The target is a DUF4402 domain-containing protein from Novosphingobium.

Target sequence: MIKSFRLGAAGAAIVAALGMSSMAHAAAQDTATAQVEILGALTLTADTALDFGQIAVNGAGTATLNPTTSNVTCTANLICVGTPAAADFTVTGTTDATVGVTLPTTTVTLNGPNGDTISLASFTTDSSTVTLTGGSGGFSVGGQLTIANGISAGNYSGTFNVSVEYN

Starting binder sequence: QKVRAEASAPPPIYIFSLDEDTFEIIKAIKEKGTEEEYDKLLDILENNKDDQEKLVEEILELGEELEKTGKWKFKKKKKKKQ

The two are predicted to dock like this:
Amino acid sequence: MIKSFRLGAAGAAIVAALGMSSMAHAAAQDTATAQVEILGALTLTADTALDFGQIAVNGAGTATLNPTTSNVTCTANLICVGTPAAADFTVTGTTDATVGVTLPTTTVTLNGPNGDTISLASFTTDSSTVTLTGGSGGFSVGGQLTIANGISAGNYSGTFNVSVEYN
Amino acid sequence: QKVRAEASAPPPIYIFSLDEDTFEIIKAIKEKGTEEEYDKLLDILENNKDDQEKLVEEILELGEELEKTGKWKFKKKKKKKQ
Repeated sequence: MIKSFRLGAAGAAIVAALGMSSMAHAAAQDTATAQVEILGALTLTADTALDFGQIAVNGAGTATLNPTTSNVTCTANLICVGTPAAADFTVTGTTDATVGVTLPTTTVTLNGPNGDTISLASFTTDSSTVTLTGGSGGFSVGGQLTIANGISAGNYSGTFNVSVEYN
Repeated sequence: QKVRAEASAPPPIYIFSLDEDTFEIIKAIKEKGTEEEYDKLLDILENNKDDQEKLVEEILELGEELEKTGKWKFKKKKKKKQ
């Protein structure tokens, strides 16, 4: 009974059925890639102050600190002396990632004696984008002081904020 | 959103509000002084931050000492011109 079923017709039907099923399964399959990028914790450290040094004044003027050289360029009523320094910052995070630097766009007030103030604005950087080669990188910040006529002698200070984020 | 970090930096500055006589001495040393003369000026400024009268006195004395070398001329008091 079952041996007569070994005829070519049964073989042909079986091959057609298997061929159709195999082709349908193969044609309906594909692969998907799952990926994730884990970003390291981003840290930002102010390593040094934005230091304009000492300024002798005999009237109103401006002092501009270059973030690359730390040189201070001062107008005629100012004599800028001492050892000025750009503010240096260190960024840590994911190796070879890039981060964008955001500086203040508003004027910062520096407070001194007798309620006198100096305006700090026009912030600049030597690098607006930092690549974290080896998981770290750095940038420096400069700015411009505006000093009014009749400013009191003494120490002037304040703070400004800088932020970074992954690009 | 993206990961963000912030830091702050203090900008310390020391101002010396000076009359014209002392200002001109400082200006001359800054523009034409030797490293030694400049370092003397910086020492005077650092040592006298809290005493304006002594600061002025020491800058004027430095100006007189420099004039004795024959290398420097500083204007003293202005003469009346009117």

Every structure and every effect on binding described here is predicted by computation, and none is measured.

## Candidate 1: Both strands

Problem: What happens when the binder takes R4->P in its first strand, with F16->N and L18->Y in its second?

Solution: It is predicted to bind far worse, so the starting design remains the reference, the best so far. F16 rests against target Q54 and A56, while F16 and L18 both form backbone hydrogen bonds with target V57. N16 and Y18 keep none of this. Position 4 only grazes the target either way, though proline suits strands poorly. Disrupted strand pairing is a likely cause, but no single mutation can be blamed.

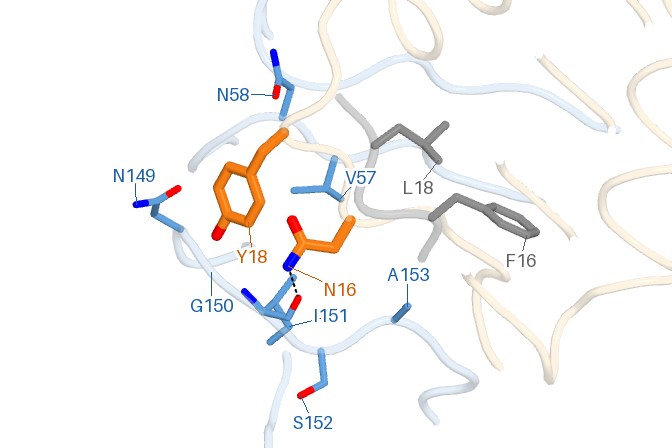
F16->N and L18->Y near target V57, I151 and A153, with the old binder overlaid on the new pose, old side chains gray, new ones orange and target residues blue. Only one of the repeated predictions is pictured each time, with dashes for its possible hydrogen bonds; the description keeps to bonds found in a majority of the models.

## Candidate 2: Position 26

Problem: What does I26->V do in the binder's first helix?

Solution: Predicted affinity increases, and this becomes the reference. I26 touches target A56 and I79, whereas the shorter valine reaches only I79. Binder L18 now contacts A56 and adds a backbone hydrogen bond to target N58. The smaller side chain may leave room for the second strand to settle.

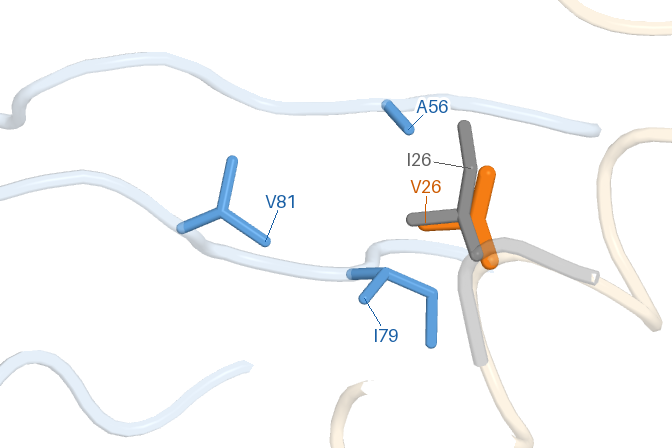
I26->V beside target A56, I79 and V81.

## Candidate 3: Positions 3, 16 and 60

Problem: How does the binder fare with V3->I and F16->Y in its strands, and L60->F in its third helix?

Solution: The prediction is about level, and the reference stays. Like their predecessors, I3 lies against target L42 and Y166, and Y16 against target Q54 and A56. Position 60 makes no lasting target contact with either residue.

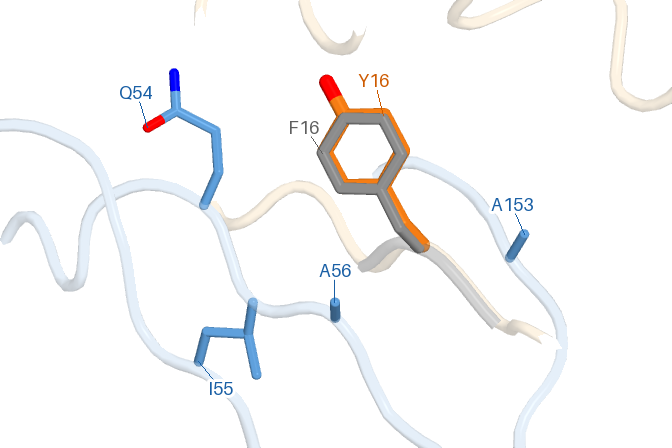
F16->Y with target Q54, I55 and A56.

## Candidate 4: Position 12

Problem: What follows from P12->G, where the binder's second strand begins?

Solution: The mutation is predicted to stabilize the complex and is carried forward. Proline touches target A49 and D51, but its backbone nitrogen has no hydrogen to donate. Glycine gives up those contacts and forms backbone hydrogen bonds with target L50 and F52. This extended pairing probably explains the gain.

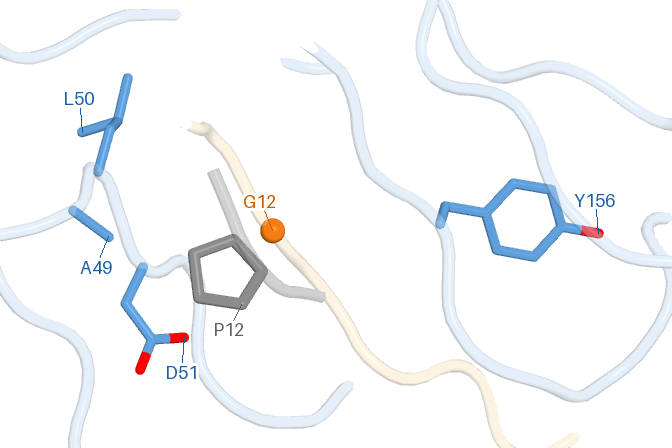
P12->G near target A49, L50 and D51.

## Candidate 5: Position 4

Problem: Does R4->V in the binder's first strand make a difference?

Solution: Predicted affinity holds steady, so R4 stays. Arginine only brushes target L42, V164 and E165, while valine sits against E165. Despite that acidic neighbor, a positive charge seems unnecessary here.

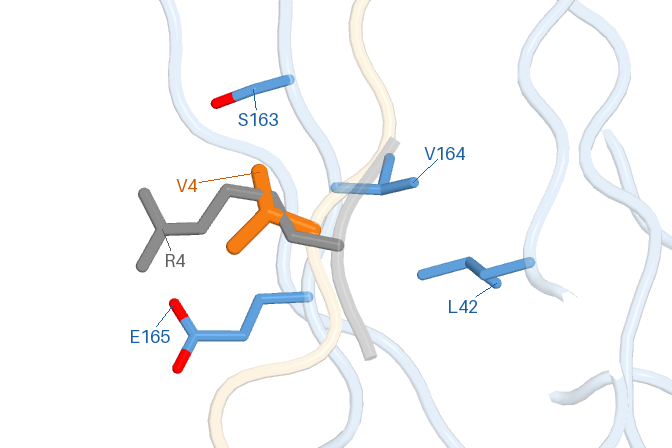
R4->V near target L42, V164 and E165.

## Candidate 6: Position 18

Problem: What is the effect of L18->A at the end of the binder's second strand?

Solution: This is a poorer predicted binder, and L18 is retained. Leucine contacts target A56, and its backbone hydrogen-bonds to target V57 and N58. Alanine only skims V57, and binder F16 also loses its bond to that residue. Leucine's side chain may hold the strand's end in place, a job that tyrosine also does not do in candidate 1.

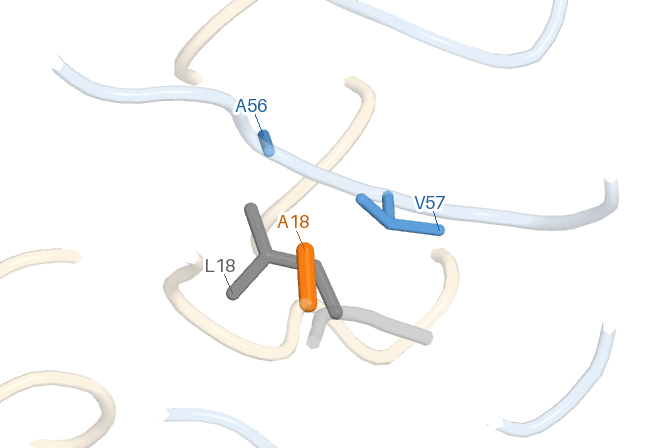
L18->A beside target A56 and V57.

## Candidate 7: Position 16

Problem: How does the binder's second strand respond to F16->I?

Solution: The candidate comes out behind in the prediction and is set aside. Isoleucine keeps the backbone bonds to target I55 and V57 and the contact with A56, but loses target Q54. Binder L18 also loses its bond to target N58. A flat aromatic ring, whether phenylalanine or tyrosine, seems to cover this surface better than a branched chain.

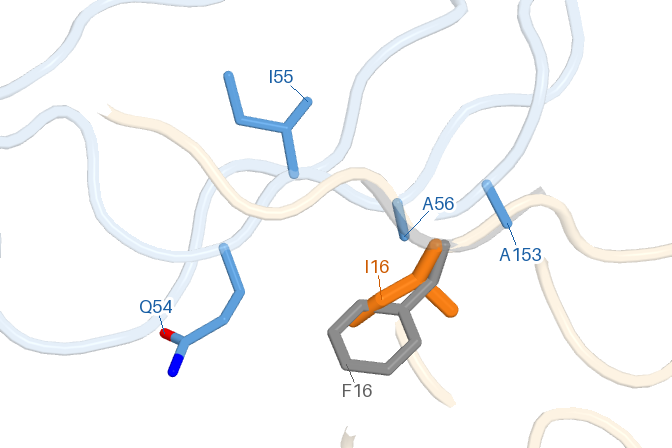
F16->I with target Q54, I55 and A56.

## Candidate 8: Position 3

Problem: What comes of V3->F at the start of the binder's first strand?

Solution: Predicted binding is much the same, and V3 remains. Phenylalanine preserves the contact and backbone bond with target Y166 and also reaches target L39. The extra hydrophobic bulk apparently fits without adding much.

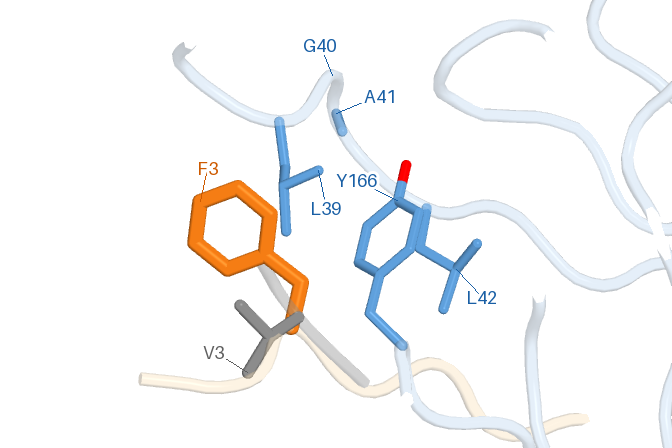
V3->F near target L39, L42 and Y166.

## Candidate 9: Position 23

Problem: How does F23->W play out in the binder's first helix?

Solution: It is predicted to destabilize the complex, so F23 is kept. Both rings lie against target A56 to N58 and N77 to I79, so their own contacts do not explain the drop. Binder L18 does lose its backbone bond to target V57, suggesting that the larger ring disturbs the neighboring strand.

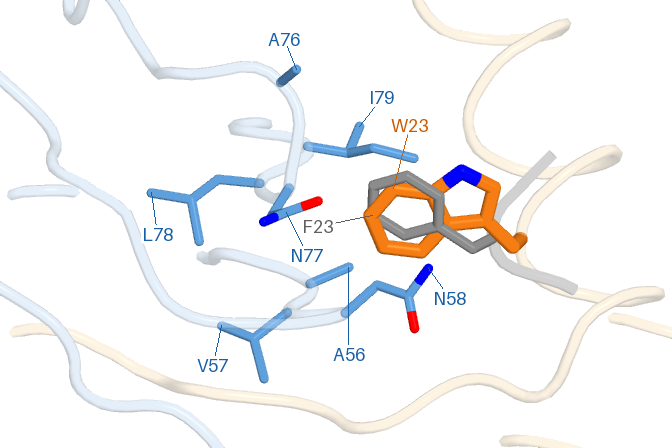
F23->W among target A56 to N58 and A76 to I79.

## Candidate 10: Positions 6, 13 and 16

Problem: What do E6->T, I13->V and F16->Y do together in the binder's strands?

Solution: They yield a better predicted binder, and all three enter the reference. T6 keeps glutamate's contact with target N161 and hydrogen-bonds to target S163. V13 gives up side-chain contact with target Q54 and Y156, but stays against the hydrophobic F52, I55 and L145. Y16 keeps phenylalanine's contacts and adds a hydrogen bond to target Q54. The new bonds and a snugger fit at position 13 could each help, but none is tested alone, and F16->Y also appears in the neutral candidate 3.

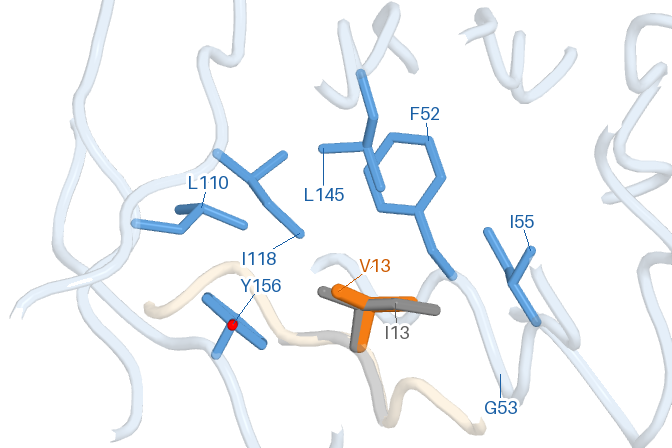
I13->V among target F52, I55, L145 and Y156.

## Candidate 11: Position 2

Problem: Does K2->R matter at the binder's N-terminus?

Solution: The prediction hardly moves, and K2 stays. Both positively charged side chains make only glancing contact with target E165, Y166 and N167, so the swap probably has little to act on.

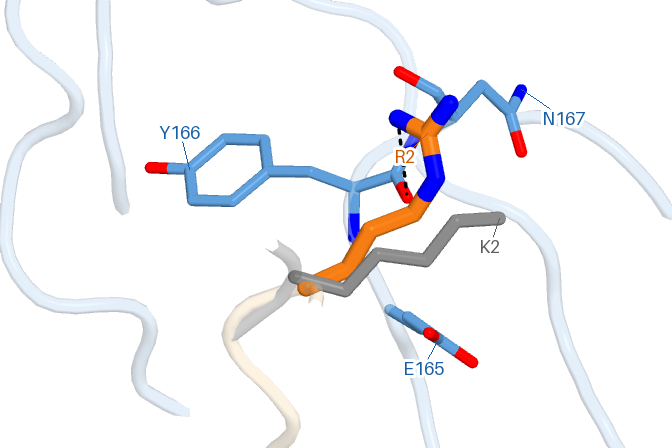
K2->R near target E165, Y166 and N167.

## Candidate 12: Positions 11, 16 and 23

Problem: What results from P11->E in the loop between the binder's strands, combined with Y16->L and F23->V?

Solution: Predicted affinity decreases sharply, and none is adopted. E11 keeps proline's contacts and adds hydrogen bonds to the backbone of target T159 and F160. However, it places a charge among target L50, L110 and L120, which is usually costly. L16 still touches target Q54 but loses the hydrogen bonds to Q54 and V57. V23 gives up phenylalanine's broad patch and only grazes target I79, while binder L18 loses its bonds to target V57 and N58. Any of the three mutations could contribute.

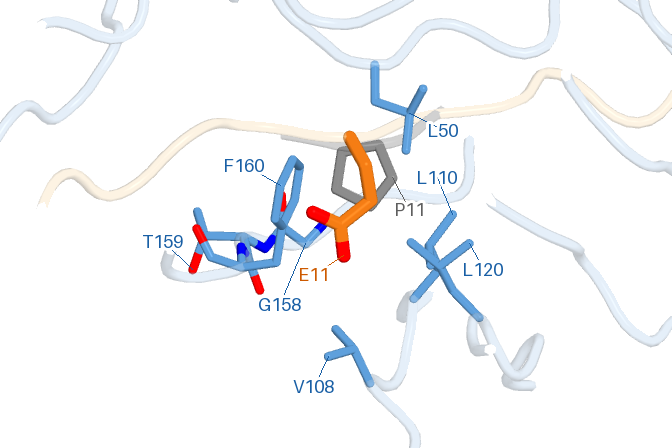
P11->E among target L50, L110, L120, T159 and F160.

## Candidate 13: Positions 3, 10 and 12

Problem: How does the binder do with V3->I, the loop mutation P10->A, and G12->S?

Solution: It draws about even in the prediction, leaving the reference unchanged. I3 engages target Y166 as valine does. A10 loses proline's contact with target A49 but keeps the backbone bond to L50, and S12 pairs with target L50 and F52 like glycine. The preserved backbone bonds may be what counts.

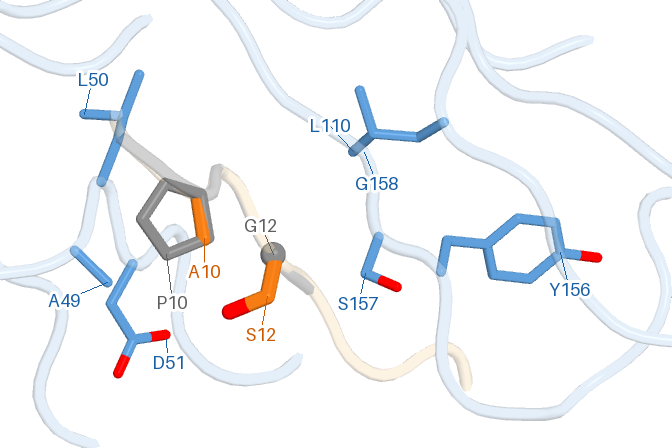
P10->A and G12->S near target A49, L50 and D51.

## Candidate 14: Position 12

Problem: What does the binder mutation G12->S do by itself?

Solution: Predicted affinity is essentially unchanged, and G12 stays. Serine makes the same backbone bonds with target L50 and F52. This suggests that candidate 4 benefits from a free backbone NH, which both residues offer, more than from anything unique to glycine.

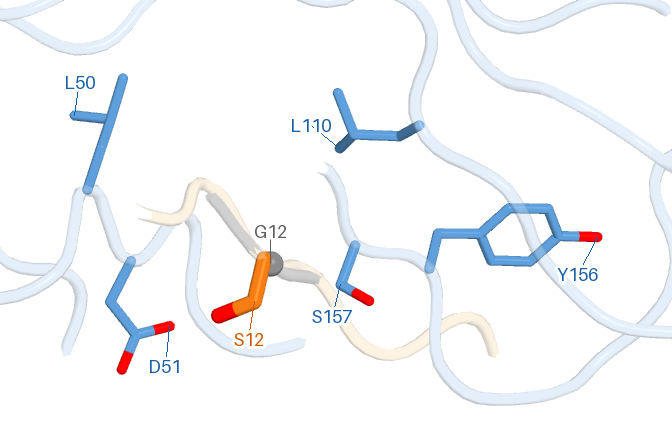
G12->S near target L50, D51 and Y156.

## Candidate 15: Position 14

Problem: What about Y14->R, midway along the binder's second strand?

Solution: It is predicted to bind about as well, and Y14 is kept. Arginine loses the ring's contacts with target G154 and N155 but maintains the backbone bonds to target G53 and I55. This position seems to work mainly through its backbone.

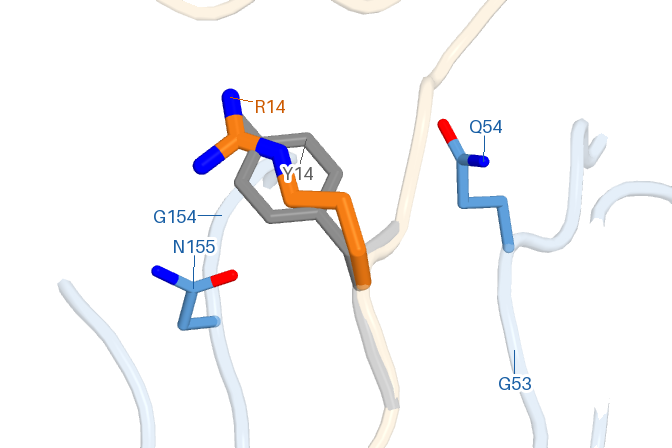
Y14->R with target G53, Q54, G154 and N155.

## Candidate 16: Positions 4, 6 and 11

Problem: How do R4->K and T6->E in the binder's first strand combine with P11->V in its loop?

Solution: The candidate comes out roughly level in the prediction, so the reference stands. K4 still touches target E165 but no longer S163. E6 loses threonine's contact with target N161 and its hydrogen bond to S163. V11 sits among target L50, L110 and L120 like proline, and also reaches F52. This pocket appears to accept another small nonpolar residue, and T6 looks dispensable, although the effects could offset each other.

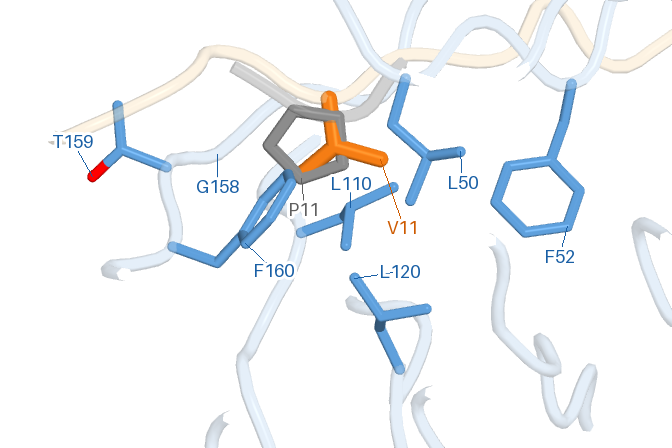
P11->V among target L50, F52, L110, L120 and F160.

## The resulting design

Candidate 10 is the best overall. It carries E6->T, P12->G, I13->V, F16->Y and I26->V, and is a far better predicted binder than the start, with a confidently modelled interface.

Final binder sequence: QKVRATASAPPGVYIYSLDEDTFEIVKAIKEKGTEEEYDKLLDILENNKDDQEKLVEEILELGEELEKTGKWKFKKKKKKKQ

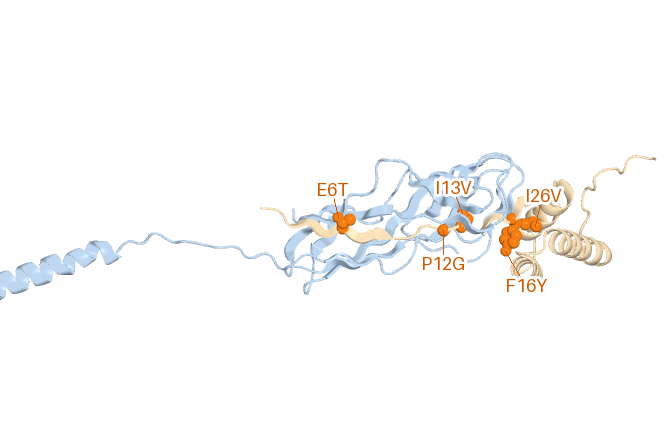
The whole final complex, with the target pale blue, the binder pale orange and side chains that differ from the start as orange spheres.

## What this target wants

The predictions favor extensive backbone pairing. Binder V3, A5, A7 and A9 follow the target strand from Y166 to F160, and binder positions 10 to 18 bond with target L50 to N58 and G154 to G158. Position 12 does better with glycine or serine than with proline.

Nonpolar side chains fill in between: proline or valine at 11, V13 against target F52, I55 and L145, and I15 against target V57 and I118. The predictions also favor an aromatic ring at 16, leucine at 18, phenylalanine at 23 and valine at 26, all clustered near target A56 and I79. Binder K30, Y38 and L42 extend the interface to target C80 through G82, but are untested.

Binder positions 2, 3, 4, 10 and 14 tolerate at least some substitution. The changes to avoid are those predicted to weaken binding on their own: isoleucine at 16, alanine at 18 and tryptophan at 23. Proline at 4, glutamate at 11, asparagine or leucine at 16, tyrosine at 18 and valine at 23 also warrant caution, though they appear only in combinations.